Antibody variants against the intracellular domain of MgtE

The target is a magnesium transporter MgtE intracellular domain-containing protein from Cyanophyceae.

Target sequence: MSPYEENILTFVYILQTQPELLTAQDRTDVLELLATLPDDVEEISNAIALWYETRPQILDAILNMPIEDLDSLRAAGGRSTPITGAESKEMIENSVTQSRDSKKSDSSSSSTKKE

Starting antibody, with heavy (HC) and light (LC) chains each numbered sequentially: VH: DVQLQESGPSLVKPSQTLSLTCSVTGDSSTNDHYSWIRKFPGNRLEYMGYVFPDGSAYYNPSLKSRISITRDTSKNQYYLDLNSVTTEDTATYYCANAPLDYWGQGTLVTVSA VL: DIVLTQSPATLSVTPGNSVSLSCRASQSIYFGRHWYQQKSHESPRLLIKFISLLFSGIPSRFSGSGSGTDFTLSINSVETEDFGMYFCQQSRRFPFTFGGGTKLEIK

Predicted starting complex, target first:
Amino acid sequence: MSPYEENILTFVYILQTQPELLTAQDRTDVLELLATLPDDVEEISNAIALWYETRPQILDAILNMPIEDLDSLRAAGGRSTPITGAESKEMIENSVTQSRDSKKSDSSSSSTKKE
Amino acid sequence: DVQLQESGPSLVKPSQTLSLTCSVTGDSSTNDHYSWIRKFPGNRLEYMGYVFPDGSAYYNPSLKSRISITRDTSKNQYYLDLNSVTTEDTATYYCANAPLDYWGQGTLVTVSA
Amino acid sequence: DIVLTQSPATLSVTPGNSVSLSCRASQSIYFGRHWYQQKSHESPRLLIKFISLLFSGIPSRFSGSGSGTDFTLSINSVETEDFGMYFCQQSRRFPFTFGGGTKLEIK
């Protein structure tokens, strides 16, 4: 797994498991950001990181993601082939649009303290 | 652009509290975390902790109950308090916006009797 | 804590030549890896963010790469203003940690 794939998959995991961290404006911002990017995994990874690093609660969730969850994400995504730029965008877009409602207080293993 | 400047005493006695202020100018206060980092003699850097915009702070476990990082958003100032200092706390102290994109000029603090 | 080991500790180079600085992590760190330059009596300056992203205002002779435990800063055709200390840093796990530094000096 490349570093860029790891970052994208971690972001997708946070979007799916802790959707309450994003406001409606945040969701719009992410979709608009993706629309400006080429289908390149490195550029997408850098862009989403630049976006989330100024959003404290999302950044904190990224930093505190349990090692076990990250390992499970790698195992579950256990594809032998790297994700493409197009697949990366699709994964993020689906997570943003599908998670926009109803997933409140449903996040598990979300520890926002010391790690 | 954001500009950061540390201020405070350059000499502190053992067992006292080291208190520093980071003054921030420029357009970044609503979304950024602010961090404190120190550089010991011999070029070892240590990340001390950071404070969220909502006032929540996260500290390096090595500093545990000795450290406090706080903010005054109305003044755009961020504060470091380090209690019960020893000569091992002699270092150059930096503030930075989080992530560590821009650093202040640094201030040397010597802990000596 | 994740330990970052930089090598070599000192690197002597004639201006115009190219160099690579190494940083090895005690465990696999994926995305959050960065490089800083610090010249004498100056603050650290961010050079490379996220492994290979050149920070604003940094000359294109600087580049970064890495995978797993190892990441590298490369300087193509070193210039006299490049001499100083270089630190790697990880921001994937808290507490964030720095390498011990590599001193780049004139040969």

All structures and binding effects here are computed and would need confirming by experiment.

If alanine in place of HC Pro99 and lysine in place of LC Arg93 are tested together, they should fall far behind the starting design, which remains the baseline. The arginine grazes the target from Ile62 to Leu70, whereas the shorter lysine finds no steady partner. Alanine, like proline, only brushes target Glu53. These faint contacts hardly explain so large a loss.

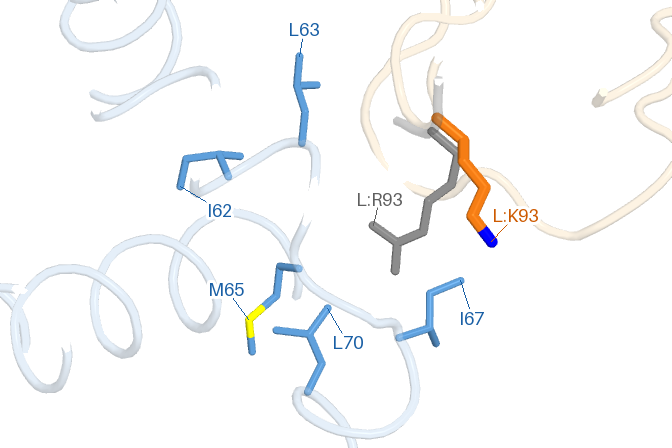
Lysine (orange) in place of LC Arg93 (gray), with target Ile62, Leu63, Met65, Ile67 and Leu70 (blue). Each close-up shows one of several predicted models, with close polar atoms joined by dashes; the discussion ignores those that don't recur across predictions.

When isoleucine is introduced in place of LC Phe31, the predicted complex is tighter, and this variant becomes the baseline. Isoleucine keeps the packing on target Pro3, Tyr4 and Asn7 but gives up Ser45 and Ala49. A compact, branched side chain probably fits better than a ring, even though LC Arg92 loses its salt bridge to target Glu6.

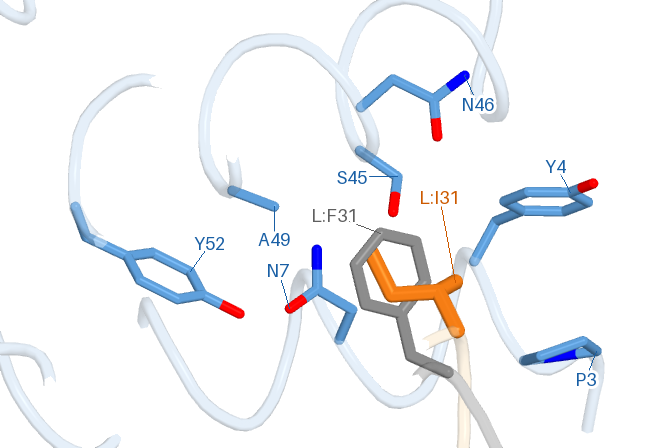
Isoleucine in place of LC Phe31, near target Pro3, Tyr4, Asn7, Ser45 and Ala49.

According to the model, tyrosine in place of HC Phe52, with leucine, isoleucine and alanine in place of LC Tyr30, Phe50 and Ser91, greatly decreases binding. Three of the original residues pack against the target, on Pro56, Glu6, Leu70 and the helix bearing Ala49. The variant cannot be placed reliably, so the cause is unclear, and the baseline stands.

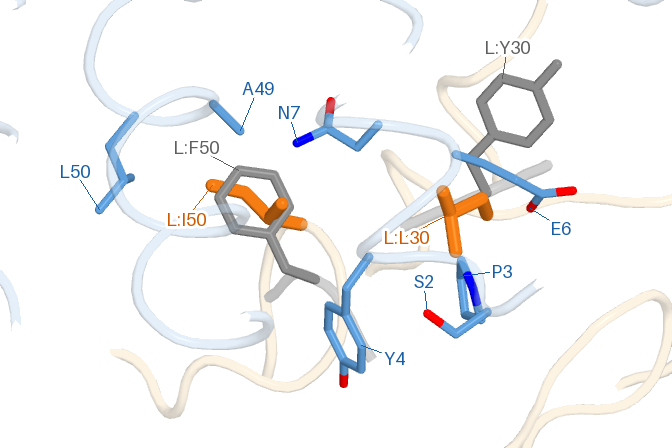
Leucine and isoleucine in place of LC Tyr30 and Phe50, overlaid on the baseline pose near target Glu6, Ala49 and Leu50.

The expectation is that alanine in place of LC Tyr30 and asparagine in place of LC Phe94 strengthen binding, and both enter the baseline. Alanine keeps target Glu6 but releases Leu70, while asparagine brushes Leu63, where phenylalanine had no steady contact. Removing two rings may let the loops settle, since LC Ser28 gains a hydrogen bond to target Glu6 and HC Phe52 extends onto target Thr54 and Leu59.

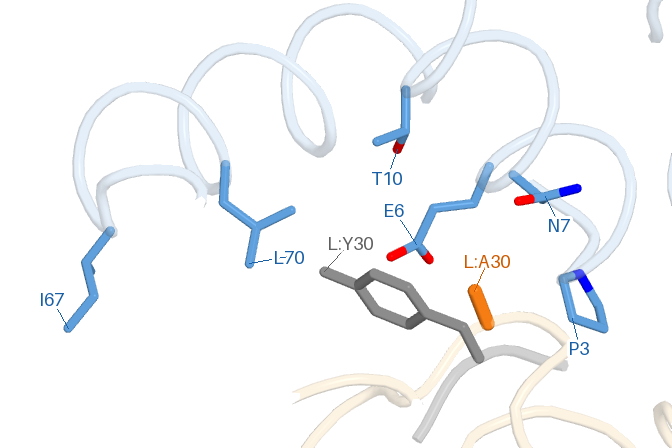
Alanine in place of LC Tyr30, near target Glu6 and Leu70.

Tested alone, threonine in place of HC Asp54 should come out level with the baseline, which is retained. Either residue only grazes target Pro56, so the charge seems to matter little.

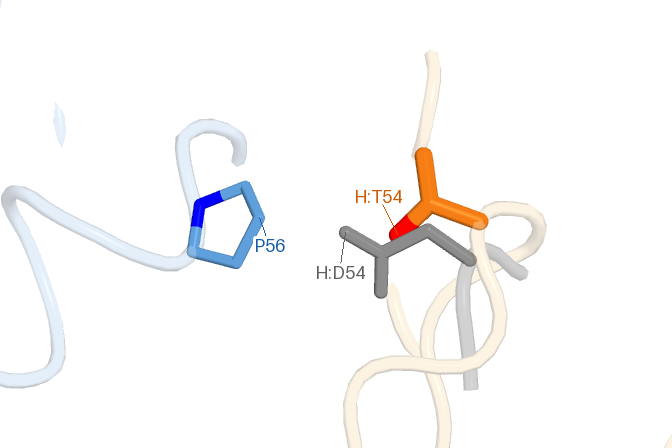
Threonine in place of HC Asp54, beside target Pro56.

When threonine in place of HC Asp54 is joined by lysine in place of HC Tyr59, and asparagine and threonine in place of LC Arg33 and Ser52, the modelled complex is about as tight. LC Thr52 keeps serine's hydrogen bond to target Glu42 but loses the one to Tyr4. LC Arg92 trades a bond to the backbone of target Ile62 for bonds to Glu6 and Thr10. Gains and losses may cancel, and nothing is kept.

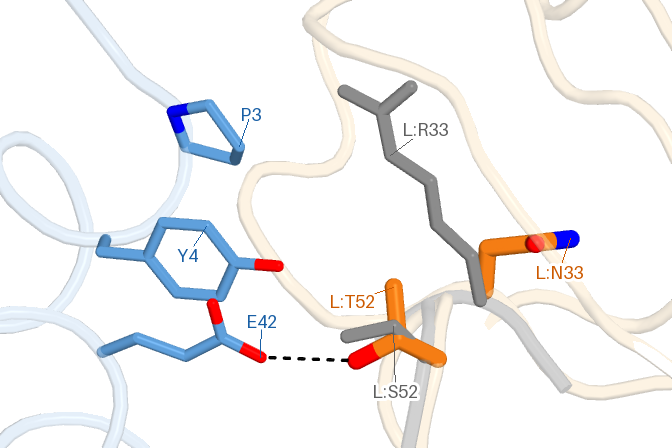
Threonine and asparagine in place of LC Ser52 and Arg33, near target Pro3, Tyr4 and Glu42.

In the model, alanine in place of HC Gly55 and glycine in place of HC Ala57 leave binding essentially unaffected. Neither position touches the target steadily, before or after, and the baseline stays.

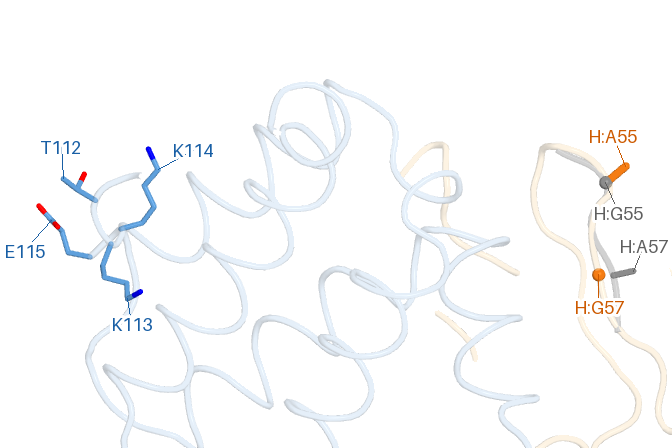
Alanine and glycine in place of HC Gly55 and Ala57, with target Thr112 to Glu115.

Arginine and valine in place of HC Tyr58 and Ala98, with leucine and glycine in place of LC Phe50 and Arg93, are expected to weaken binding. The new arginine forms a salt bridge with target Asp60, but glycine loses the old arginine's hydrogen bond to the backbone of target Met65. Leucine holds target Ala49 and Leu50 while releasing Asn46. The added bridge apparently cannot offset the rest, and the set is dropped.

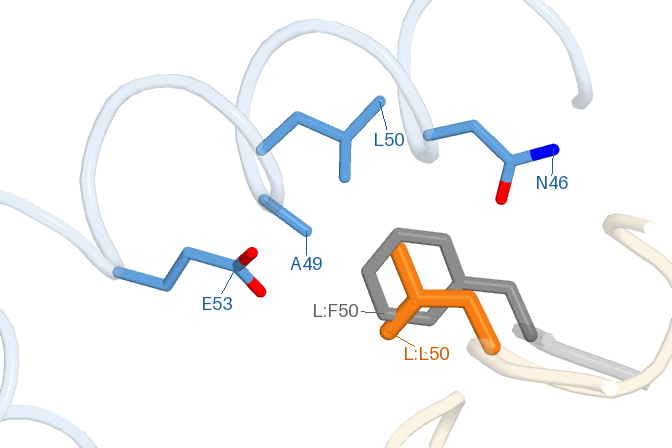
Leucine in place of LC Phe50, near target Asn46, Ala49 and Leu50.

If phenylalanine in place of HC Tyr58 is tested with proline, leucine and threonine in place of LC Ile31, Phe50 and Ser52, the variant should trail far behind, leaving the baseline intact. Leucine preserves the ring's contacts, but proline loses target Pro3, and LC Ser28 and Ala30 both leave target Glu6. Proline's constrained backbone may distort this loop, though its effect is not isolated.

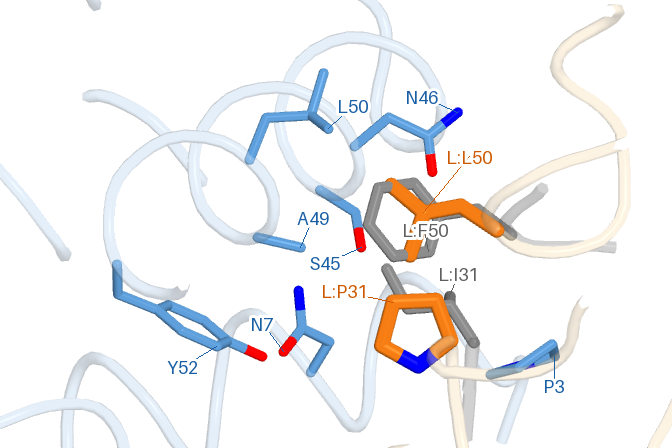
Proline and leucine in place of LC Ile31 and Phe50, near target Pro3, Asn7, Ala49 and Leu50.

With aspartate in place of HC Asn31 and valine in place of LC Phe50, the predicted complex is much weaker, and neither is kept. Aspartate still packs on target Thr54. Valine, however, merely grazes target Tyr4 and Asn46, and seems too short to cover the nonpolar Ala49 and Leu50.

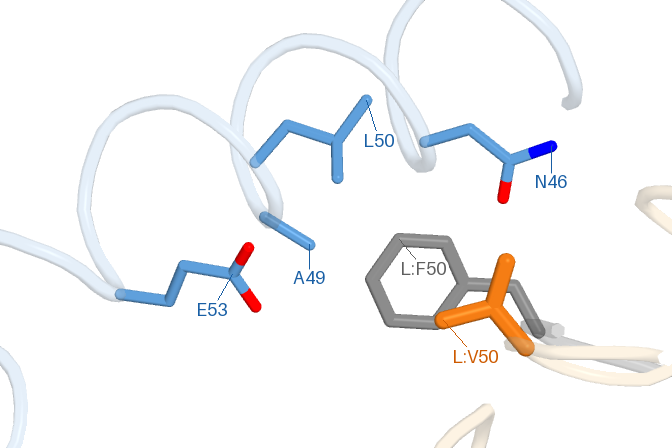
Valine in place of LC Phe50, near target Asn46, Ala49 and Leu50.

According to the model, tyrosine and glutamine in place of HC Asn31 and Tyr59, with asparagine and alanine in place of LC Lys49 and Phe50, sharply decrease binding. No trustworthy pose emerges, and the baseline holds. The LC edits remove both the charge that pairs with target Glu53 and the ring covering Ala49 and Leu50, a plausible cause.

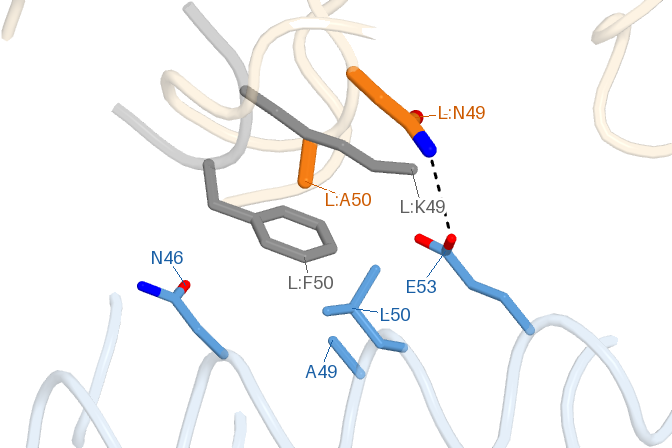
Asparagine and alanine in place of LC Lys49 and Phe50, near target Ala49, Leu50 and Glu53.

The expectation is that tryptophan and glutamate in place of HC Asp32 and Asp54, with asparagine and glutamate in place of LC Phe50 and Ser52, weaken binding. The larger HC residues pack on target Thr54 and Pro56. But polar asparagine only skims the patch phenylalanine covered, and LC Glu52 puts a negative charge beside target Glu42, where serine made a hydrogen bond. These mismatches probably outweigh the packing, and the variant is set aside.

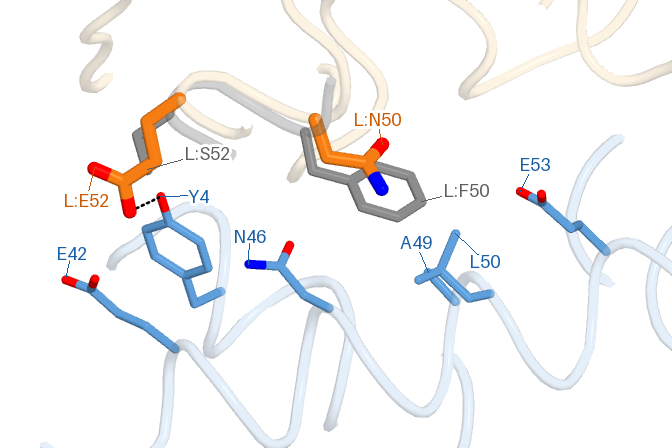
Asparagine and glutamate in place of LC Phe50 and Ser52, near target Tyr4, Glu42, Ala49 and Leu50.

If asparagine and threonine in place of HC Phe52 and Pro99 are tested with leucine in place of both LC Phe50 and Phe96, they should come out ahead, and all four join the baseline. Threonine packs on target Glu53, which proline only grazed, and LC Leu50 covers target Ala49 and Leu50. HC Asn52 and LC Leu96 touch the target less than the rings did, but HC His33 now packs on target Leu59 and HC Tyr50 hydrogen-bonds to target Asp60. Less bulk may permit this rearrangement, which also costs LC Ser52 its hydrogen bonds. LC Leu50 appears in two weaker variants as well, so the credit belongs to the combination.

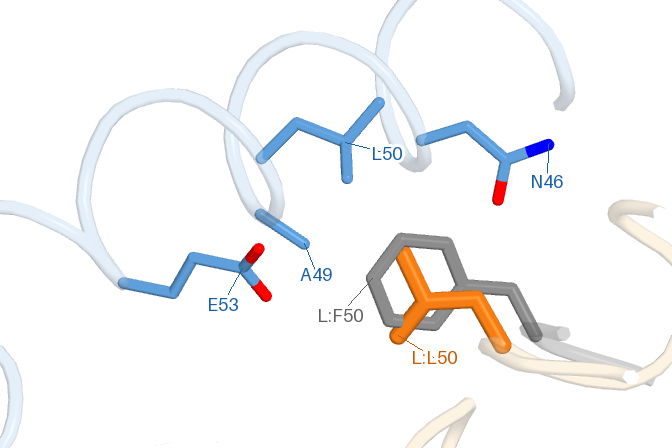
Leucine in place of LC Phe50, near target Ala49, Leu50 and Glu53.

When histidine is introduced in place of HC Tyr58, with methionine, threonine and serine in place of LC Leu50, Ile51 and Arg93, the predicted complex is far weaker and its pose uncertain. The baseline is unchanged. Isoleucine had packed on target Pro3 and Tyr4, while arginine bonded to the Met65 backbone and lay against Ile67 and Leu70. The smaller polar replacements probably cannot do the same.

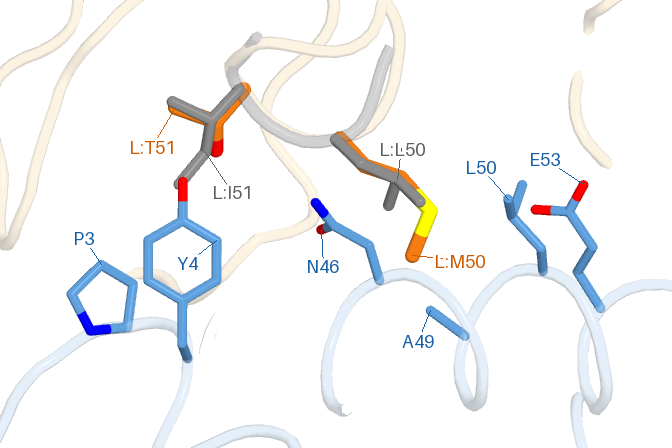
Methionine and threonine in place of LC Leu50 and Ile51, overlaid on the baseline pose near target Pro3, Tyr4, Ala49 and Leu50.

In the model, tryptophan and arginine in place of LC Ile31 and Lys49 decrease binding and are not kept. Arginine preserves lysine's salt bridge to target Glu53. Tryptophan leaves target Pro3 and Tyr4 for Glu6, Thr10 and Ile62, and hydrogen-bonds to target Tyr52. It may crowd its neighbors, since LC Ser28 loses its bond to target Glu6.

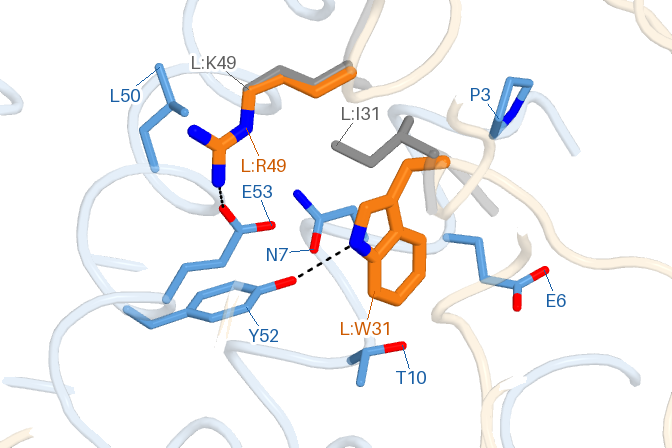
Tryptophan and arginine in place of LC Ile31 and Lys49, near target Glu6, Thr10, Tyr52 and Glu53.

Tryptophan in place of HC His33 and tyrosine in place of LC Ile31 are expected to weaken binding greatly, so the baseline stands. Tryptophan adds packing on target Pro56, and tyrosine leaves Pro3 to reach Asn46 and Ala49. Meanwhile LC Ser28 and Arg92 lose their hydrogen bonds to target Glu6 and Thr10, again suggesting that a ring at LC position 31 unsettles the fit.

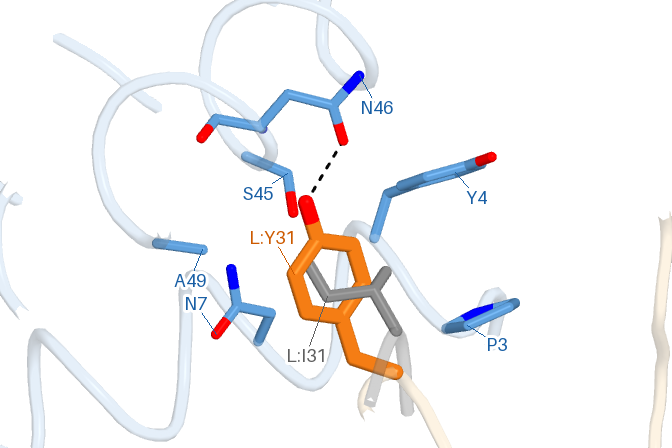
Tyrosine in place of LC Ile31, near target Pro3, Tyr4, Asn46 and Ala49.

The best design carries HC Asn52 and Thr99 with LC Ala30, Ile31, Leu50, Asn94 and Leu96. It has a confidently modelled interface and is predicted to bind far better than the start.

Final sequence: VH: DVQLQESGPSLVKPSQTLSLTCSVTGDSSTNDHYSWIRKFPGNRLEYMGYVNPDGSAYYNPSLKSRISITRDTSKNQYYLDLNSVTTEDTATYYCANATLDYWGQGTLVTVSA VL: DIVLTQSPATLSVTPGNSVSLSCRASQSIAIGRHWYQQKSHESPRLLIKLISLLFSGIPSRFSGSGSGTDFTLSINSVETEDFGMYFCQQSRRNPLTFGGGTKLEIK

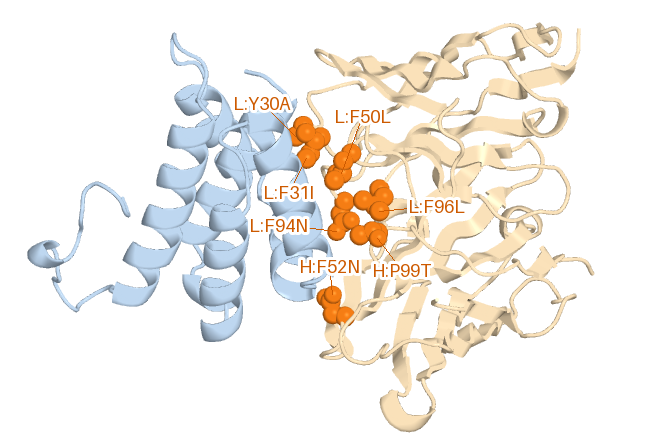
The final complex, with the target pale blue, the antibody pale orange and the changed side chains as orange spheres.

The predictions favor compact nonpolar side chains against the target's first helix: isoleucine at LC positions 31 and 51 for Pro3 and Tyr4, and alanine at LC position 30. Target Ala49 and Leu50 suit leucine or phenylalanine at LC position 50. Around these patches, the favored arrangement pairs a positive charge at LC position 49 with target Glu53, LC Ser28 and Arg92 with target Glu6, and LC Arg93 with the Met65 backbone, Ile67 and Leu70. LC Asn94 meets target Leu63 and Asn64, while HC His33, Tyr50 and Thr99 engage target Leu59, Asp60 and Glu53.

Although most edits are tested only in combination, the predictions argue against rings or proline at LC position 31, short or polar residues at LC position 50, a negative charge beside target Glu42, and replacing LC Arg93. Extra bulk or an added contact is no guarantee of a better predicted fit.